# Fitting a minibinder to the helices of a CAAX protease-like protein

The surface covered by this binder was mostly helical and oily: a stretch of leucines and valines, with tryptophans and a few charged side chains around it. It belonged to a CAAX prenyl protease 2/Lysostaphin resistance protein A-like domain-containing protein from Oxalobacteraceae, and the sequence may be just one domain of that protein.

The target: MYAPSAWDGVRLLLLSPLLEETVVRAGLQEWLMRRSSAAVWPALASAAAFSLLHLGSGWQAALAVLAPGLVLAMLYARTRSWRWCALAHSGMNAFAISVCSF

The starting minibinder, 91 residues long: SAKKKALISALKEALKIGTKLLKKLEDGDDEGAEEVKEEWLSAATIAQLMAFFLDDDDEDDEEEDEEIAPLTFDLTGLYYRIQPLVDKINN

The two are predicted to dock like this:
Amino acid sequence: MYAPSAWDGVRLLLLSPLLEETVVRAGLQEWLMRRSSAAVWPALASAAAFSLLHLGSGWQAALAVLAPGLVLAMLYARTRSWRWCALAHSGMNAFAISVCSF
Amino acid sequence: SAKKKALISALKEALKIGTKLLKKLEDGDDEGAEEVKEEWLSAATIAQLMAFFLDDDDEDDEEEDEEIAPLTFDLTGLYYRIQPLVDKINN
């Protein structure tokens, strides 16, 4: 059973996914995809940027989000929708809150 | 459009509140920061929800789109400066 504060719940389920996906996917990954003939390099760059955003929480946290970040980058490459990525991101955070300690 | 102008206003308000919070955190005014942090969270979240539900209209509003992106980038930078400091005062 989990019990994040209401502040952390709103931050992790709403604010963080929305901010991060608008910048990382709608901004960086989209910009790179418009300038690249292959989808793989923009996806790798956005996943790296996503991990670096978490570096303030420690290098373990940055590594821990690498796989989710790649999934979100692949989702963006397929859908070109930061909104679907934000929903998926929020769902991943909700899952982590439910089954993992923070 | 009116929705994009409202989003620009919401982003500017969130930036104003976040700048106030960051200053309190950097000055060591932890009590002042505690009073503002929920206002910051609310303002930033409302702005991002407005962006989420904004219709992806055509390029009629290109000037507004050019204003929205830098504000969103600035808000994200402010969020990542604020969050570690808030974490420190919470234990």

The binder met this surface mainly with its second and third helices. Every structure and outcome here was computed, and none was measured. Each variant was made from the best design so far, the baseline, and compared with it. All edits were made in the binder.

## 1. Positions 41, 45, 72 and 86

We began with L to R at position 41, T to E at 45, T to S at 72 and V to D at 86. Binder L41 had rested on target W7, V10, R11 and L15, and T45 on target V10 and L14. Binder T72 had grazed target T22 and V23, and V86 had met target W7.

For this variant, the predicted association was strongly disfavored, and no reliable pose emerged. Charges facing an oily surface were a plausible cause, though no edit could be singled out.

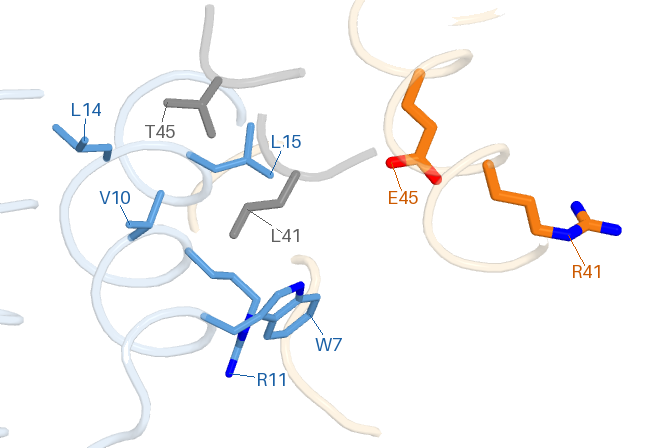
L to R at position 41 and T to E at 45 on the baseline's pose, with old side chains gray, new ones orange, and target W7, V10, R11, L14 and L15 blue. The close-ups each come from a single predicted structure, whose polar contacts are dashed; the text counts only contacts that most of the models share.

## 2. Position 44

Next came A to L at position 44, where the alanine had sat against target L15.

Predicted binding dropped. The leucine reached target L15 and L19, and binder Y79 gained a hydrogen bond to target S16. But binder L41 lost target V10 and L15, and T45 lost target L14. The extra bulk probably pried its neighbors away.

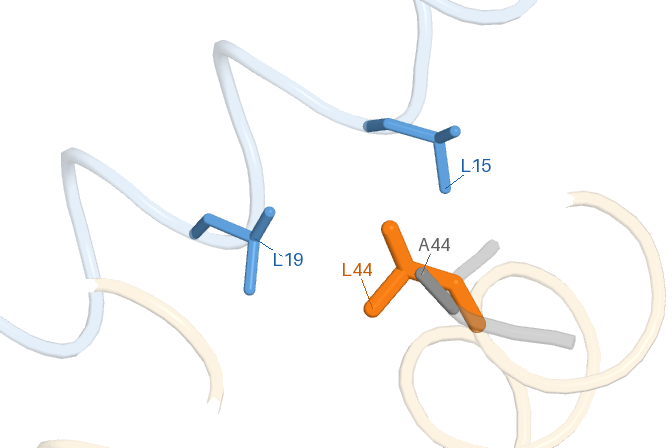
A to L at position 44, with target L15 and L19.

## 3. Position 79

The edit was Y to D at position 79. The tyrosine had hydrogen-bonded to target R11 and lain against R11, L15 and L19.

This sharply lowered predicted affinity, leaving no trustworthy pose. Aspartate can pair with arginine, but it was probably too short and polar to replace a ring covering leucines.

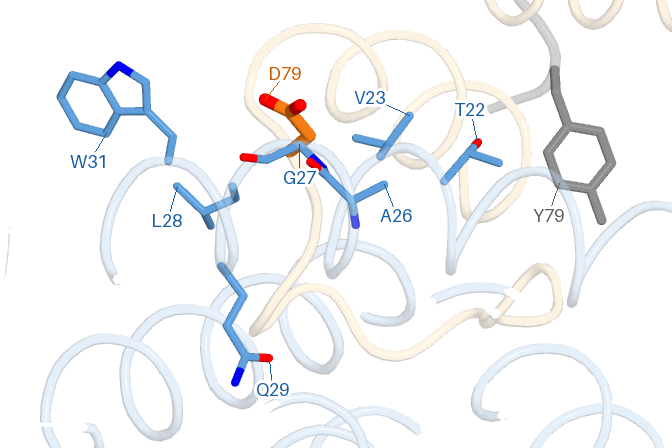
Y to D at position 79 on the baseline's pose, with target T22, V23, A26, G27, L28, Q29 and W31.

## 4. Position 79

The same tyrosine, spanning target R11, L15 and L19, was the site of Y to N at position 79.

The modelled hold was far looser, again without a dependable pose. Asparagine is neutral, so the missing ring explained both results better than charge alone.

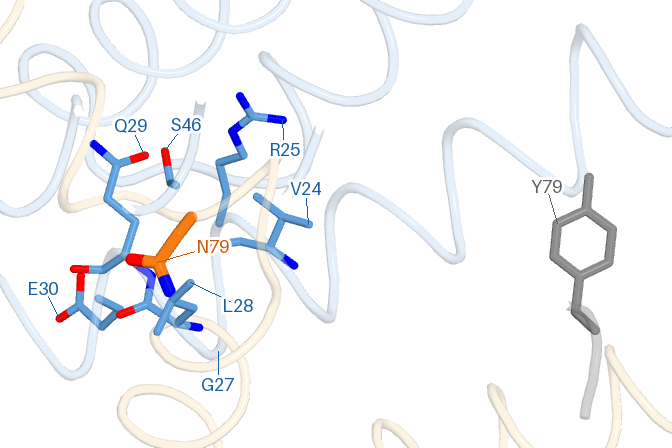
Y to N at position 79 on the baseline's pose, with target V24, R25, G27, L28, Q29, E30 and S46.

## 5. Positions 37, 41, 49 and 86

This variant combined K to R at position 37, L to Q at 41, L to F at 49 and V to A at 86. Binder K37 and V86 had touched target W7, L41 the patch from W7 to L15, and L49 target L18.

The sequence was predicted to bind more loosely. Binder Q41 kept only target W7, R37 brushed target D8, F49 moved to target L14, and A86 lost steady contact. Thinner nonpolar packing was a likely cause.

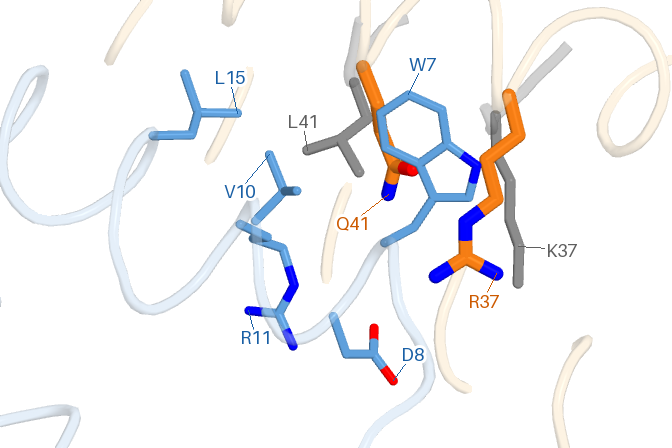
L to Q at position 41 and K to R at 37, with target W7, D8, V10, R11 and L15.

## 6. Positions 37, 41, 52 and 72

Here we had K to F at position 37, L to I at 41, F to Q at 52 and T to M at 72. Binder F52 had nestled among target L18, W82, R83 and L87. The others had touched the target's W7 patch or, for T72, skimmed target T22 and V23.

The computed association was heavily disfavored, and the pose was uncertain. Losing the aromatic ring was one suspect among several.

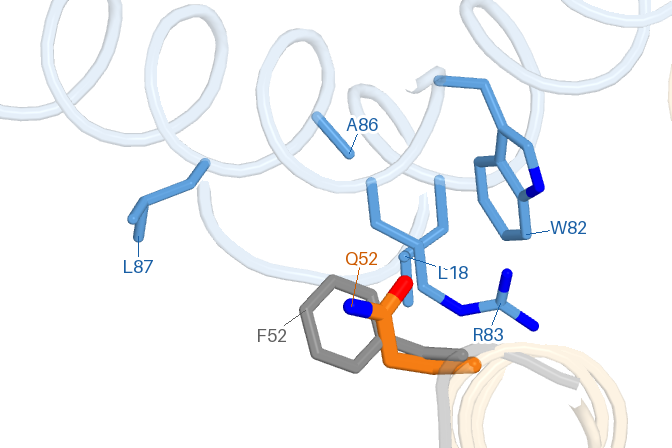
F to Q at position 52, with target L18, W82, R83, A86 and L87.

## 7. Positions 37 and 75

The edits were K to S at position 37 and L to M at 75. The lysine had leaned on target W7, the leucine on target L19.

Predicted binding fell steeply, with no credible pose. The old contacts did not explain so large an effect.

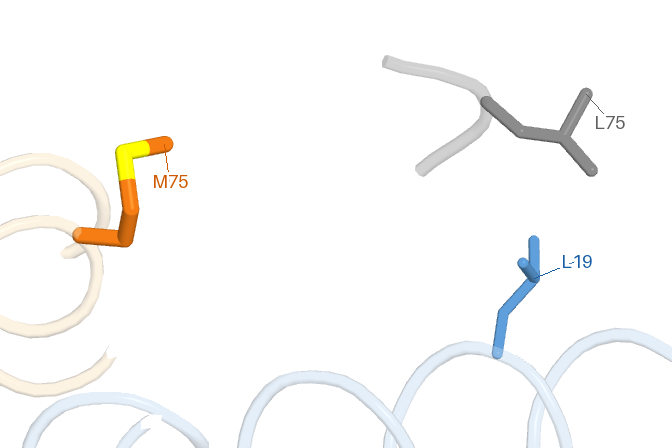
L to M at position 75 on the baseline's pose, with target L19.

## 8. Positions 77 and 80

This variant paired G to F at position 77 with Y to K at 80. The glycine had made no steady contact, while the tyrosine had hydrogen-bonded to target E20 and pressed on E20 and L53.

The pair raised predicted affinity and became the baseline. Binder F77 settled on target L53. Binder K80 kept the tyrosine's packing, formed a salt bridge with target E20 and hydrogen-bonded to target H54. Binder F73 and P84 also reached target V23 and G56, respectively. Both charge pairing and added nonpolar cover may have helped.

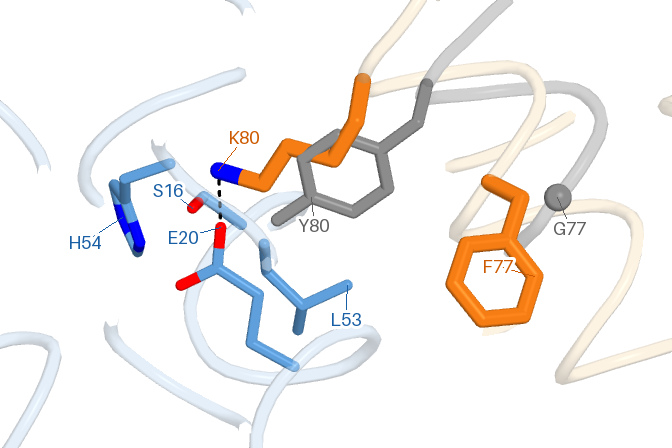
Y to K at position 80 and G to F at 77, with target S16, E20, L53 and H54.

## 9. Position 51

Then came A to Q at position 51, whose backbone had hydrogen-bonded to target R83.

The predicted hold was much looser. The pose shifted, and the glutamine only grazed target T22 and W82. Binder L41 lost target W7, and T45 lost target V10 and L14. There was probably too little room for a long side chain.

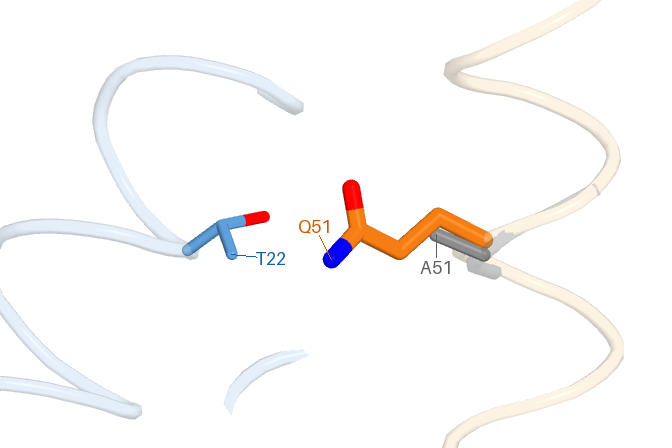
A to Q at position 51, with target T22.

## 10. Position 72

The edit was T to K at position 72, which had lightly touched target L19, T22 and V23.

This sequence was predicted to bind far more loosely. The lysine still skimmed target T22 and V23, and that small change in contacts left the outcome unexplained.

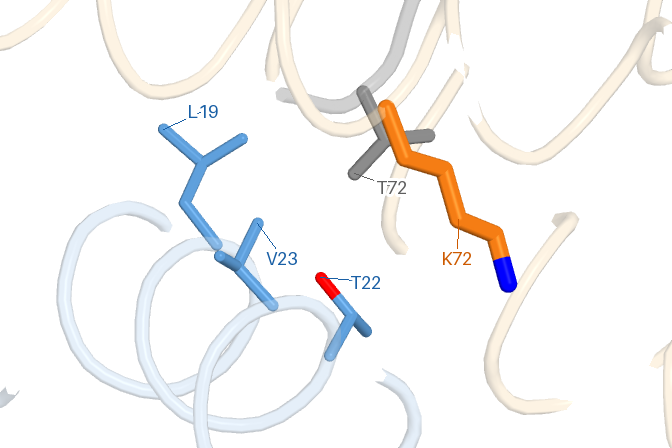
T to K at position 72, with target L19, T22 and V23.

## 11. Positions 48, 59, 77 and 80

We next had Q to F at position 48, E to D at 59, F to A at 77 and K to Y at 80. Binder Q48 had lain on target L18 and L19, F77 on target L53, and K80 against target E20, L53 and H54. Binder E59 had no steady partner.

The modelled association was disfavored. Binder F48 added target L15 and T22, but A77 let go of target L53, and Y80 offered a hydrogen bond in place of the salt bridge. Those losses may have outweighed the gain.

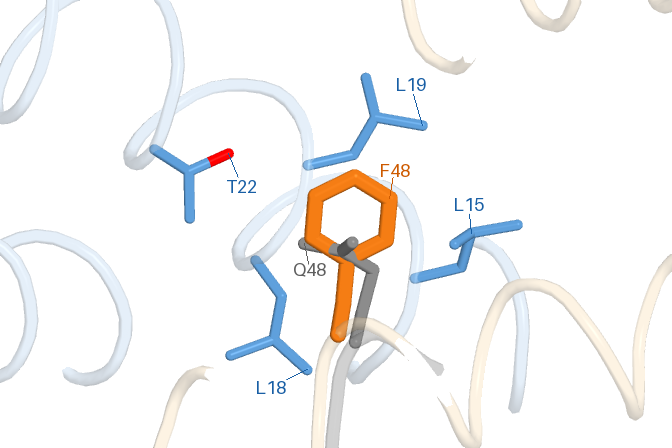
Q to F at position 48, with target L15, L18, L19 and T22.

## 12. Position 48

This variant carried only Q to M at position 48, facing target L18 and L19.

Predicted binding rose, and the edit was carried forward. Methionine kept both leucines and added target T22, although binder P84 lost target G56. A flexible, nonpolar chain likely suited this oily spot better than an amide.

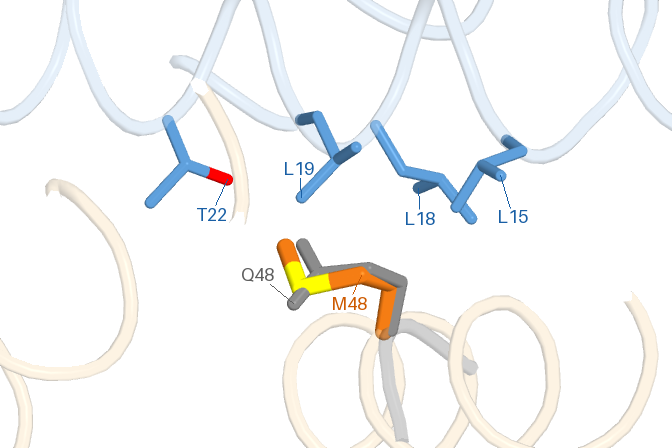
Q to M at position 48, with target L15, L18, L19 and T22.

## 13. Positions 49, 56, 76 and 86

The edits were L to H at position 49, D to E at 56, T to L at 76 and V to L at 86. Binder L49 had touched target L18, D56 had formed a salt bridge with target R83, T76 had met target L19 and V23, and V86 target W7.

Together they raised predicted affinity, giving a new baseline. Binder L76 extended its reach to target E20 and L53, and E56 kept the salt bridge. Binder H49 and L86 made little or no contact. The leucine at 76 looked the likeliest contributor, though this variant could not isolate it.

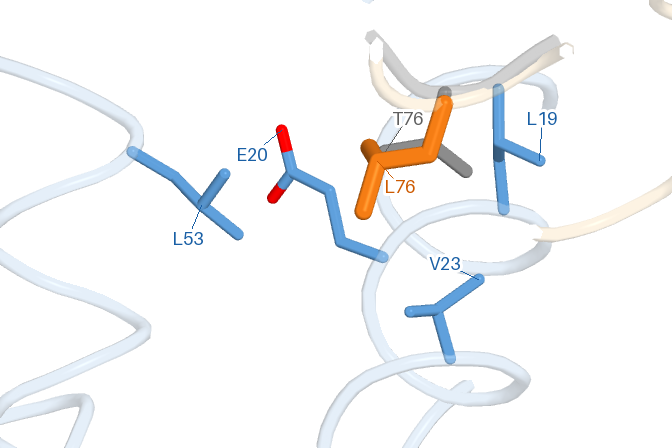
T to L at position 76, with target L19, E20, V23 and L53.

## 14. Positions 38, 56, 76 and 77

Here came E to I at position 38, E to Q at 56, L to F at 76 and F to Y at 77. The old residues had touched, in order, target W7, R83, the patch around V23, and L53.

The computed hold was looser. Binder I38 and F76 kept their partners, but Q56 lost target R83, and both Y77 and K80 lost target L53. The missing salt bridge and the uncovered leucine were both plausible causes.

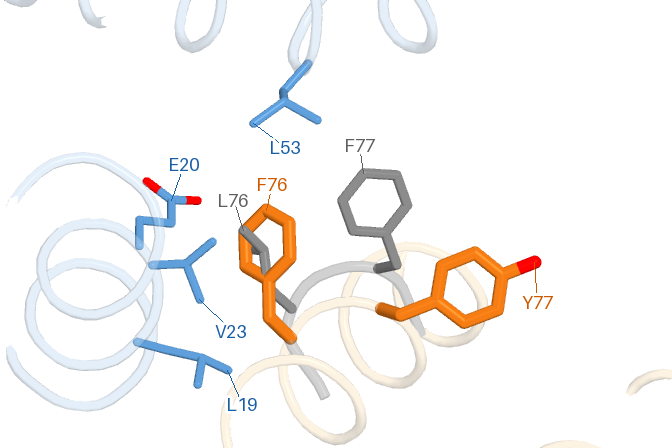
L to F at position 76 and F to Y at 77, with target L19, E20, V23 and L53.

## 15. Positions 38, 41, 52 and 83

This variant had E to S at position 38, L to E at 41, F to Y at 52 and Q to L at 83. Binder E38, L41 and Q83 had covered the area around target W7 and R11, and F52 had met target L18, W82, R83 and L87.

The sequence was predicted to bind much more loosely. Binder E41 held only target W7, S38 lost contact, Y52 lost target L87, and Y79 lost its hydrogen bond to target R11. Poorer packing at both ends of the second helix probably contributed.

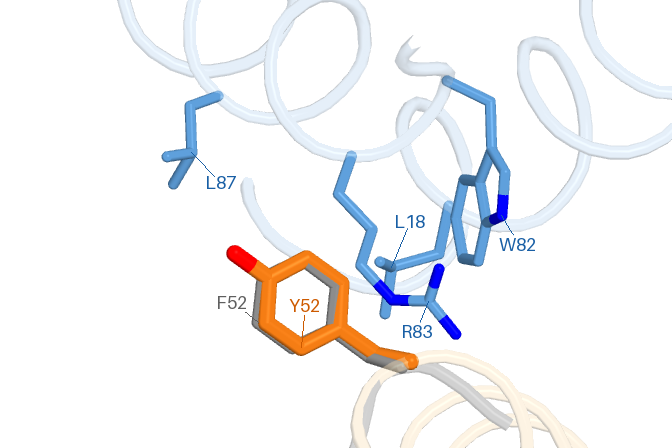
F to Y at position 52, with target L18, W82, R83 and L87.

## 16. Position 76

The edit was L to T at position 76, restoring the original residue where leucine had touched target L19, E20, V23 and L53.

The predicted association was disfavored. Threonine hydrogen-bonded to the backbone of target L19 but no longer reached E20 or L53, and binder K80 lost target H54. This isolated the leucine's benefit, which likely came from its larger nonpolar surface.

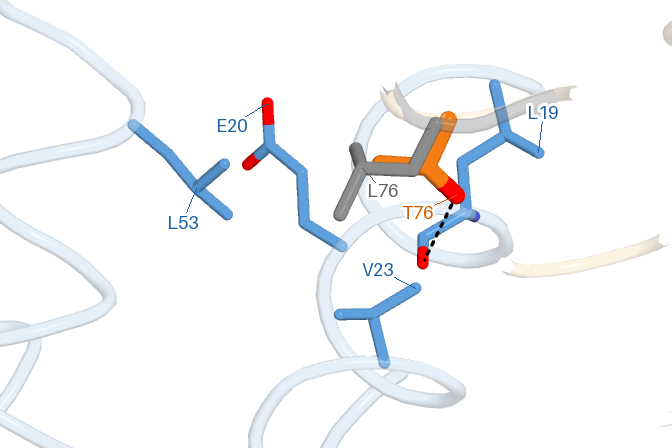
L to T at position 76, with target L19, E20, V23 and L53.

## 17. Positions 38, 41, 44 and 83

We then had E to S at position 38, L to I at 41, A to R at 44 and Q to L at 83. The old residues had together covered target W7, V10, R11 and L15.

Predicted binding dropped sharply, and no convincing pose formed. Arginine may have crowded the alanine's site, but the edits could not be separated.

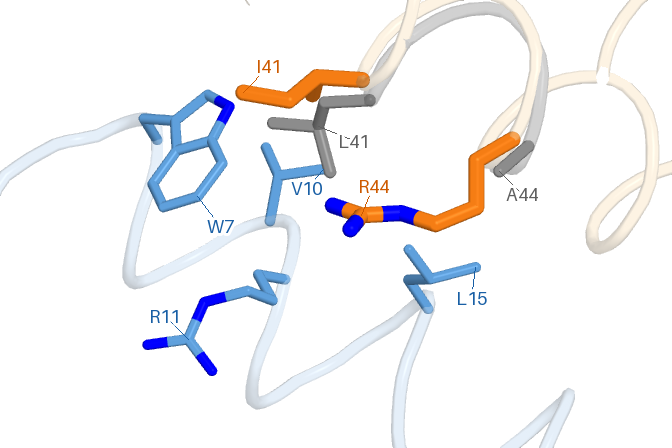
L to I at position 41 and A to R at 44 on the baseline's pose, with target W7, V10, R11 and L15.

## 18. Positions 37, 41, 44 and 48

The edits were K to E at position 37, L to V at 41, A to S at 44 and M to L at 48. Binder K37 by now had no steady contact, L41 and A44 shared target L15, and M48 lay on target L18, L19 and T22.

The set greatly lowered predicted affinity. Binder E37 gained a salt bridge with target R11, but V41 lost target R11 and L15, L48 traded target T22 for L15, and T45 lost target V10 and L14. New polar contacts apparently could not repay the lost packing.

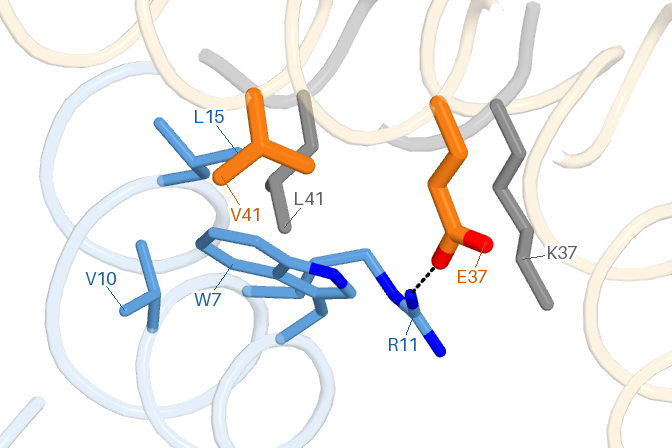
L to V at position 41 and K to E at 37, with target W7, V10, R11 and L15.

## 19. Position 76

This variant carried L to Q at position 76, facing target L19, E20, V23 and L53.

Its modelled hold was looser. Glutamine missed target L53, and binder K80 lost its packing on target E20 and its hydrogen bond to H54. As with threonine, a polar side chain seemed to fill this site less well and unsettle the lysine.

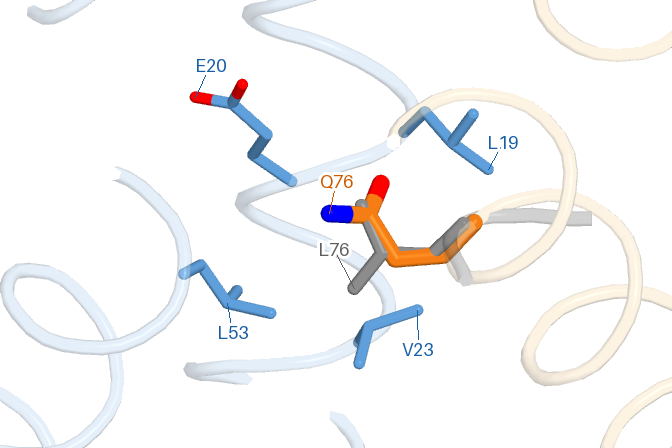
L to Q at position 76, with target L19, E20, V23 and L53.

## What this target wanted

The best design overall was variant 13, which also carried the edits of variants 8 and 12: SAKKKALISALKEALKIGTKLLKKLEDGDDEGAEEVKEEWLSAATIAMHMAFFLDEDDEDDEEEDEEIAPLTFDLLFLYKRIQPLLDKINN

It was predicted to bind far better than the starting design, with a confidently modelled interface.

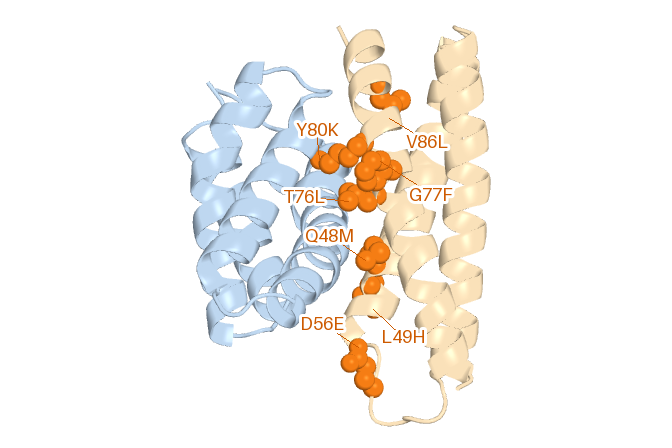
The final complex, with the target pale blue, the binder pale orange, and side chains that differ from the start as orange spheres.

The predictions favored nonpolar cover along the target's leucine-rich stretch: binder L41 on target W7, V10, R11 and L15, flexible M48 on target L18, L19 and T22, and L76 between target L19 and L53. They also favored the ring of binder Y79 across target R11, L15 and L19. Binder F52 near target W82 and F77 on target L53 supplied further aromatic packing, though these, like L41, were never edited alone.

Charges were favored where they had a partner, with binder K80 at target E20 and binder E56 at target R83, again on evidence from combined edits.

The predictions argued against enlarging the alanines at binder positions 44 and 51, placing lysine at 72, putting small polar residues at 79 or polar ones at 76, and trading close packing for an extra hydrogen bond or salt bridge.